# Editing a nanobody against 5-carboxymethyl-2-hydroxymuconate isomerase

The target was 5-carboxymethyl-2-hydroxymuconate isomerase from Gammaproteobacteria.

Target sequence: MPHVYLEYTAGVGSDVNFKEASQRLHNTLVEVSGLRLDLVKTRLIRYDSYFVGDCVEPQEFIHLNVSTVSGKAGDDEKRHTISSLLLEVLADIFEPVLRQQKVDISVQITEVPASGYVRIRSTFLEP

Starting nanobody: EVQLVESGGGVVQPGGSLRLSCVASRIIDGDSSKAWYRQTPGNQRDWLATILSDGGTDYADSVKGRFTVSRDNAKNTVYLQMNSLRPEDTALYYCRDSTKGYWGQGTLVTVSS

All structures and binding effects described here were computed, not measured.

## CDR2 along the target's helix

The first candidate carried Asp58Asn in the nanobody's CDR2 loop (numbering is sequential along each chain), and predicted binding improved. Asp58 had formed a salt bridge with the target's Lys78 and a hydrogen bond to Thr81, but it also sat near the negatively charged Glu77. Neutral Asn58 gave up both bonds and simply packed against Lys78 and Thr81. Relief from the repulsion may have outweighed those losses. This design became the baseline.

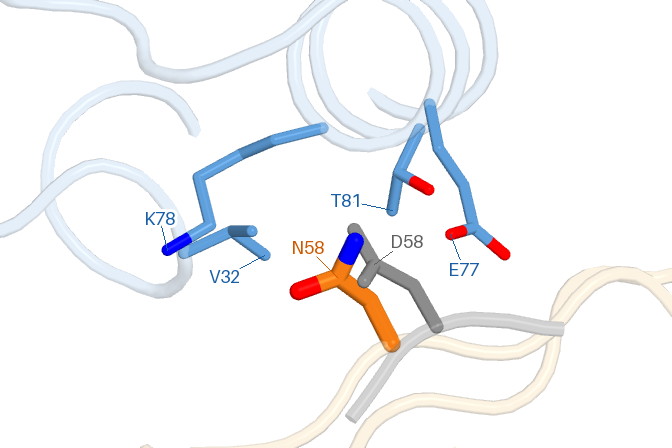
Asp58Asn, with the old side chain in gray, the new one in orange, and target residues Val32, Glu77, Lys78 and Thr81 in blue. In every panel, a dashed line is a polar contact in that particular model; the text follows the consensus of the predictions, so the two can differ.

Leu52Tyr, also in CDR2, made a far poorer predicted binder. Leu52 had rested against Thr81, Ser84 and Leu85 on one face of a target helix. The tyrosine variant could not be placed reliably on the target, so its contacts were unknown, though the larger ring may not have fitted.

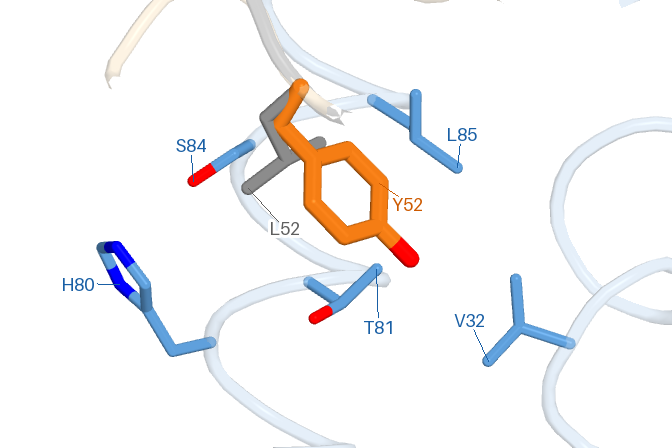
Leu52Tyr laid onto the baseline's pose, near target residues Thr81, Ser84 and Leu85.

Pairing Leu52Arg with Ser98Leu in CDR3 sharply reduced predicted binding. One edit put a charge into the same packing site, while the other removed a hydroxyl that had hydrogen-bonded to the target's Glu31. No dependable model of the complex emerged, and either edit could have been responsible.

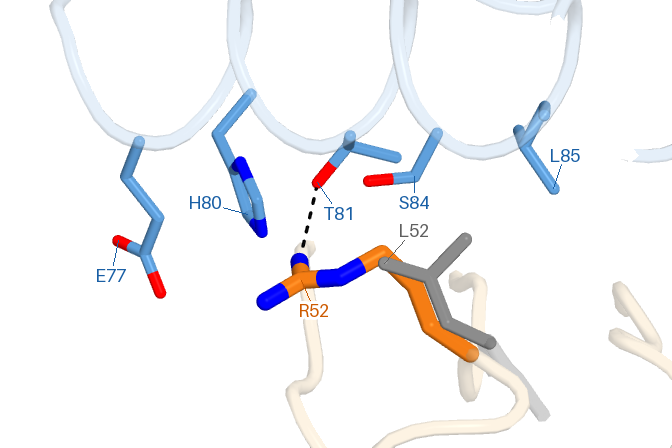
Leu52Arg with target residues Glu77, His80, Thr81, Ser84 and Leu85.

## CDR1 away from the target surface

With Asp31Ser in CDR1, predicted binding was stronger. Neither side chain made steady contact with the target, so the contacts did not explain why trading this negative charge for a small, neutral group was favored. The edit joined Asn58 in the baseline.

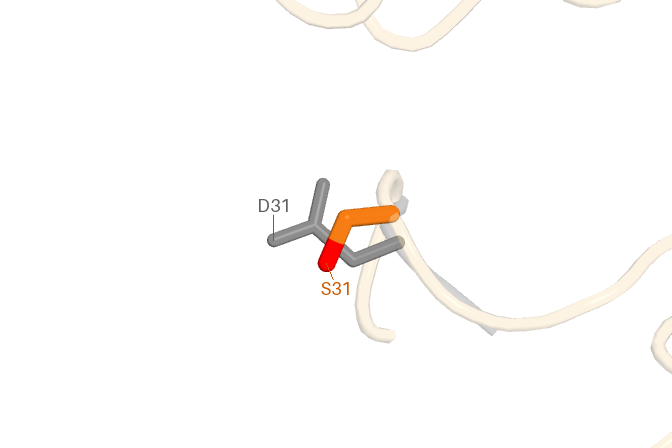
Asp31Ser on the nanobody, with no target residue close enough to be drawn.

## The patch around the target's Thr81 and Leu85

The next candidate combined Thr50Phe and Leu52Met in CDR2 and was a much poorer predicted binder. The original side chains had both leaned on the target's Thr81 and Leu85. Their replacements were hydrophobic, yet the model found no convincing way to seat them. Added bulk may have crowded the patch, although neither edit was tested alone.

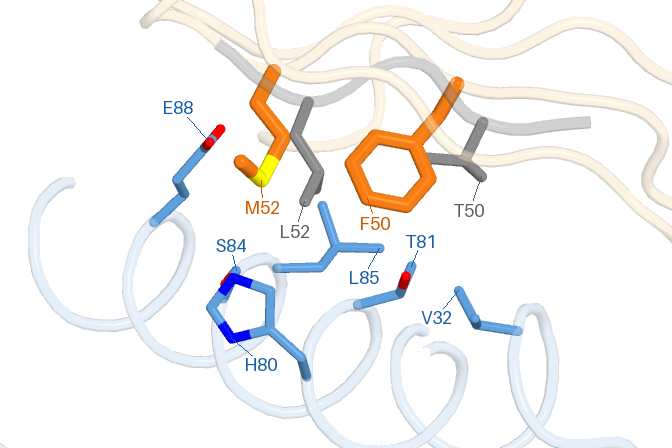
Thr50Phe and Leu52Met beside target residues including Thr81, Ser84 and Leu85.

Thr50Leu with Leu52Ser also left predicted binding far weaker. This pair enlarged one side chain and shrank the other, and the resulting pose was too uncertain to interpret. Serine would probably cover less of the helix than leucine had, but the change at position 50 might have mattered just as much.

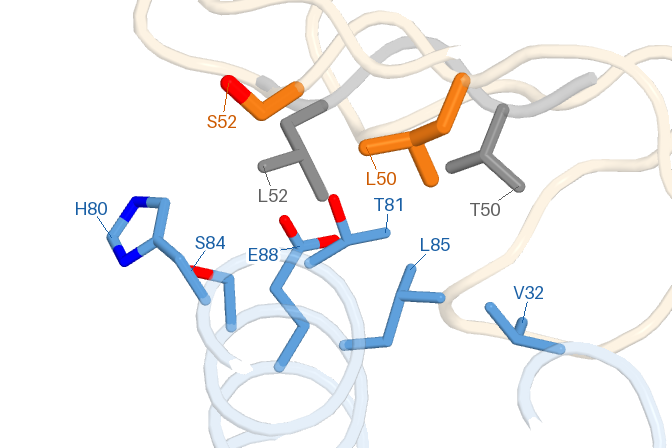
Thr50Leu and Leu52Ser beside target residues including Thr81, Ser84 and Leu85.

Ser33Asn in CDR1, together with Leu52Thr, was expected to hurt binding severely. Ser33 had hydrogen-bonded to the target's Glu88 through both its backbone and its side chain. A longer residue could have upset that geometry, and threonine offered less packing surface than Leu52. Without a trustworthy pose, both explanations remained guesses.

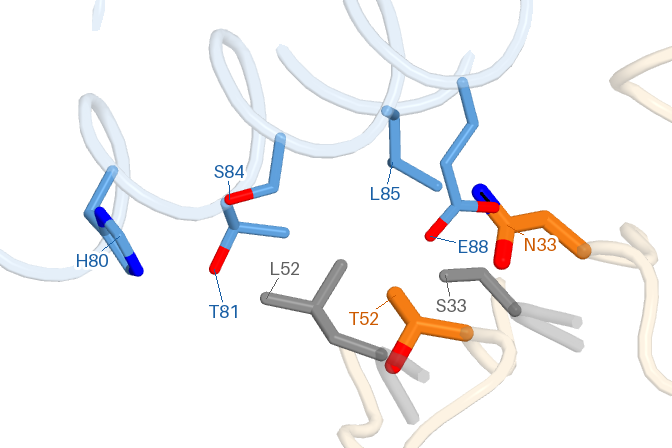
Ser33Asn and Leu52Thr with target residues including Thr81, Leu85 and Glu88.

## Polar residues facing the target's glutamates

Asn58His and Arg96Phe came as a pair, and predicted binding dropped steeply. Asn58 had lain against the target's Lys78 and Thr81, while Arg96 in CDR3 had formed a salt bridge with the target's Glu31. Phenylalanine could not supply that charge, but the new complex was poorly defined and the two effects could not be separated.

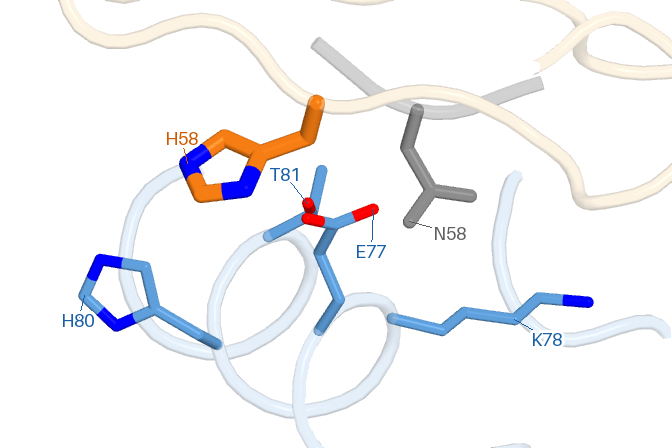
Asn58His with target residues Glu77, Lys78, His80 and Thr81.

Ser33Lys, on its own, greatly reduced predicted binding. Lysine might seem a natural partner for the target's Glu88, but serine was already hydrogen-bonding to it at close range. The variant had no reliable placement, perhaps because a long side chain lacked room where the backbone came so near the target.

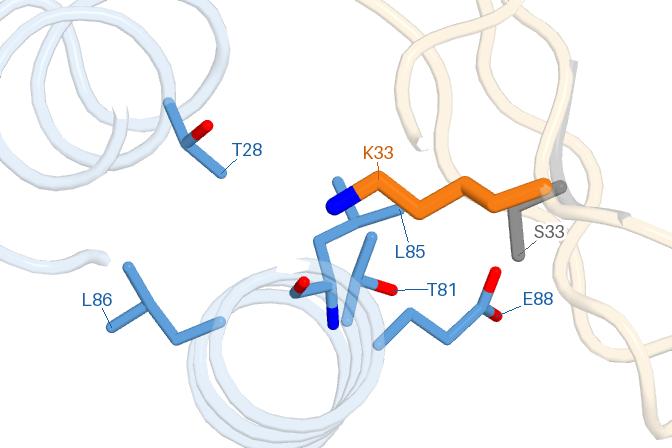
Ser33Lys laid onto the baseline's pose, near target residues including Thr28, Leu85 and Glu88.

Asn58Leu produced a far poorer predicted binder. It replaced the amide lying against the target's Lys78 and Thr81 with a hydrocarbon of similar size. The new contacts could not be established, but the result suggested that this site needed polarity, and that being uncharged was not enough.

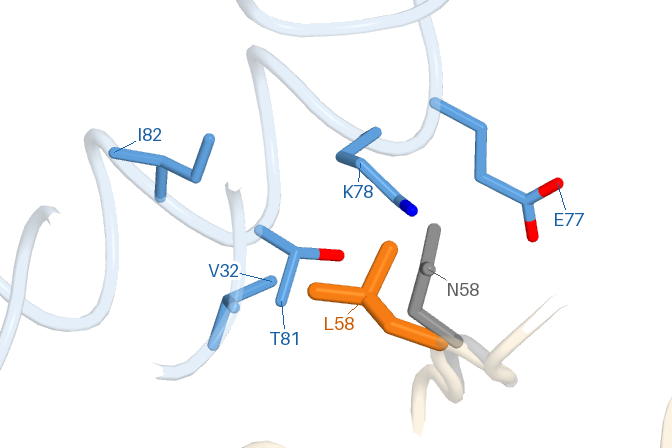
Asn58Leu laid onto the baseline's pose, near target residues including Glu77, Lys78 and Thr81.

Next door in CDR2, Thr57Ala left predicted binding essentially unchanged. Thr57 had only grazed the target's Glu77 and Thr81, and alanine still brushed Glu77. The hydrogen bond from the nanobody's Ser53 to the target's Glu88 disappeared at no evident cost. The baseline kept its threonine.

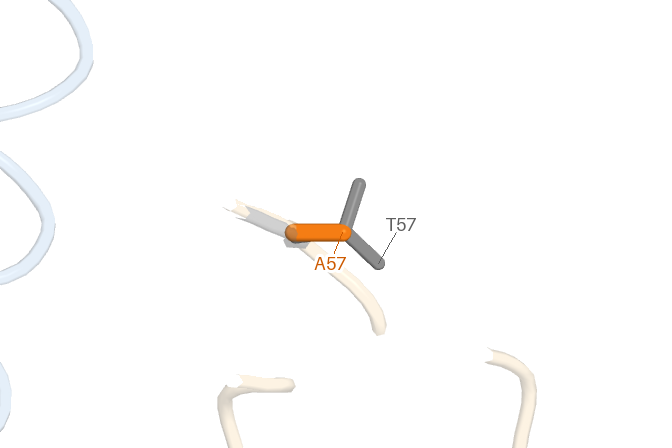
Thr57Ala, with no target residue near enough to be drawn.

Ser53Arg in CDR2 and Thr99Val in CDR3 together gave a better predicted binder. Both original residues had hydrogen-bonded to the target's Glu88. Arg53 now formed a salt bridge with it, while Val99 packed against the target's Glu88 and Asp92 and preserved a backbone hydrogen bond to Arg24. The nanobody's Asn58 also gained a hydrogen bond to Thr81. Charge pairing and snug packing may both have contributed, but neither edit was isolated. Both entered the baseline.

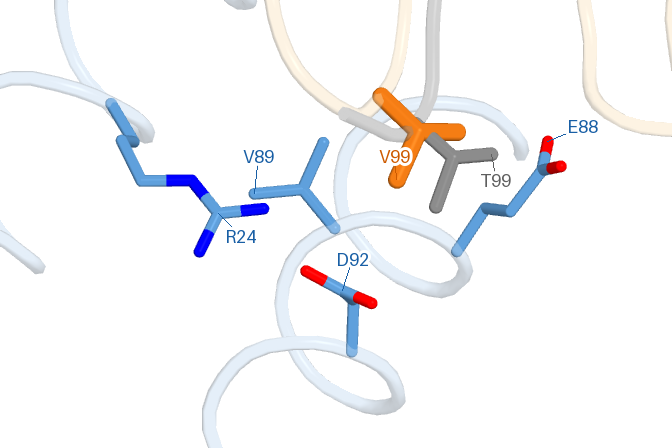
Thr99Val with target residues Arg24, Glu88, Val89 and Asp92.

## Beside the target's Val32 and Lys78

Ala35Tyr in CDR1 made predicted binding much weaker. Alanine had scarcely reached the target's Glu31, whereas tyrosine pressed against Glu31, Val32 and Leu85. Elsewhere, the nanobody's Asp54 gained a hydrogen bond to the target's His80, and Asn58 lost its bond to Thr81. The ring may have acted as a wedge, adding local contact while shifting the rest of the interface.

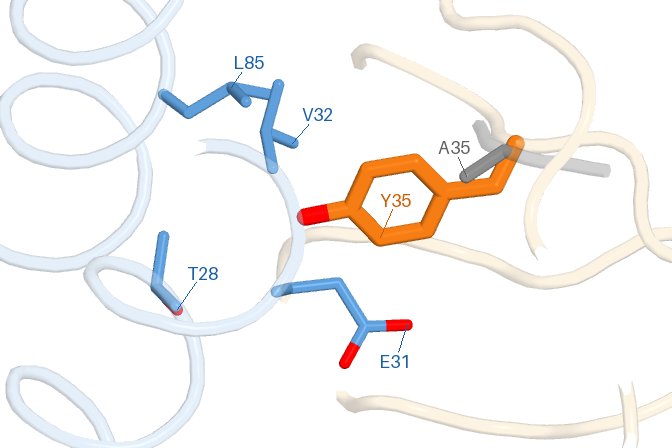
Ala35Tyr with target residues Thr28, Glu31, Val32 and Leu85.

The candidate carrying Asn58Trp was a much poorer predicted binder. Tryptophan lay against the target's Lys78 and Thr81 but lacked asparagine's hydrogen bond to Thr81, and the nanobody's Thr50 lost its packing on that same residue. This was consistent with a preference for a compact, neutral, polar side chain at position 58.

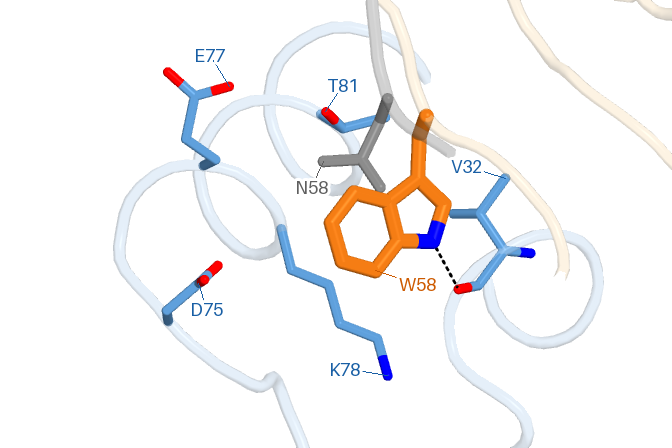
Asn58Trp with target residues including Glu77, Lys78 and Thr81.

## CDR1 and CDR3 near the target's Glu88

Ser32Arg in CDR1 made no appreciable difference to predicted binding. Serine and arginine alike had only glancing contact with the target's Glu88, so the added positive charge yielded no salt bridge. The edit was not kept.

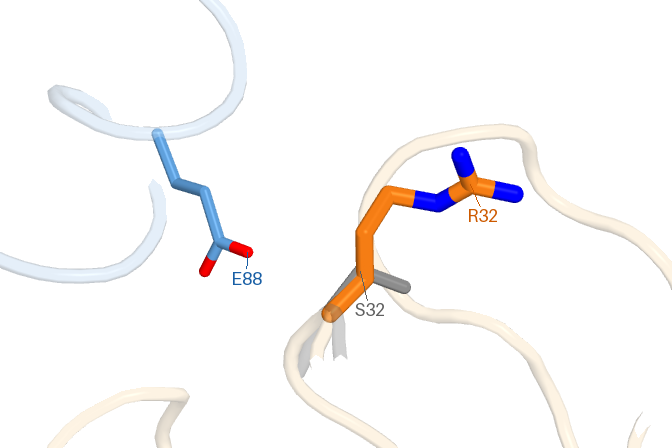
Ser32Arg near the target's Glu88.

After Val99Trp in CDR3, predicted binding was greatly reduced. Tryptophan still packed against the target's Glu88 and Asp92, but the backbone hydrogen bond to Arg24 was gone. So were Arg53's salt bridge with Glu88 and Asn58's hydrogen bond to Thr81, although the nanobody's Asp54 gained a bond to His80. Accommodating the large ring seemed to disturb contacts well beyond its own loop.

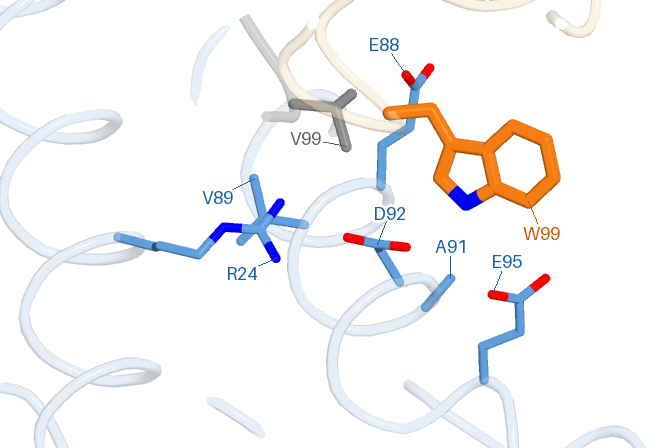
Val99Trp with target residues including Arg24, Glu88 and Asp92.

Ser32Asn left predicted binding about where it was. Like serine, asparagine only skimmed the target's Glu88, suggesting that this side chain played little part in the interface. The baseline retained Ser32.

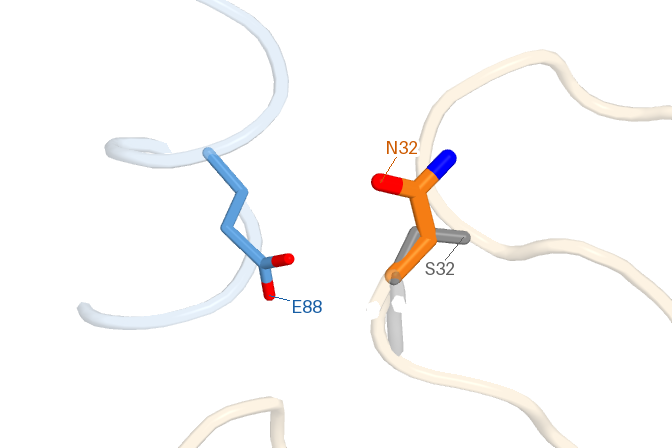
Ser32Asn near the target's Glu88.

## The whole interface

The best design carried Asp31Ser, Ser53Arg, Asp58Asn and Thr99Val. Its predicted binding was far stronger than the starting nanobody's, and its interface was modelled with confidence.

Final nanobody: EVQLVESGGGVVQPGGSLRLSCVASRIIDGSSSKAWYRQTPGNQRDWLATILRDGGTNYADSVKGRFTVSRDNAKNTVYLQMNSLRPEDTALYYCRDSVKGYWGQGTLVTVSS

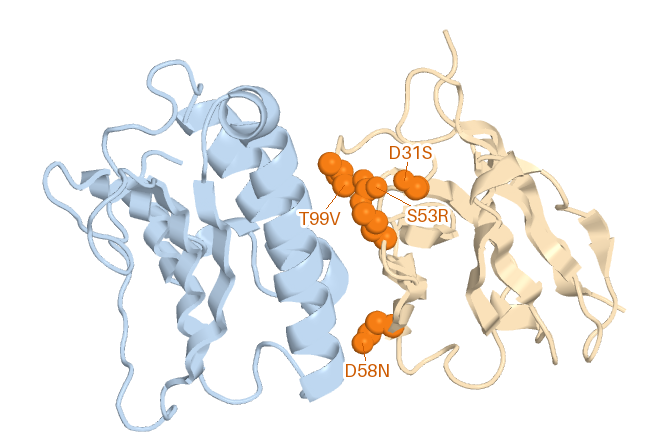
The final complex, with the target in pale blue, the nanobody in pale orange, and side chains that differ from the start as orange spheres.

The predictions favored a binder that combined modestly sized packing residues with polar partners for the target's acidic side chains. The nanobody's Thr50 and Leu52 covered the target's Thr81 and Leu85, while framework residues Tyr37 and Trp47 lay against the Glu31 and Val32 patch. The target's Glu88 was met by a small hydrogen-bonding Ser33 and a positive Arg53, its Glu31 by Arg96 and Ser98, its Asp92 by Lys100, and its Glu77 by Lys64. The framework residues and Lys100 were never edited, so their roles rested on modelled contacts alone.

Among the residues tried, the predictions preferred a neutral amide at nanobody position 58, compact valine at 99 alongside arginine at 53, and serine over aspartate at 31. Positions 32 and 57 tolerated the edits made there. The changes to avoid were large aromatic rings at 35, 52, 58 and 99, lysine at 33 and leucine at 58. Every candidate that replaced Leu52 was a far poorer predicted binder, although most carried a second edit. Overall, the predictions favored preserving the close fit against the helices and matching the charges around it.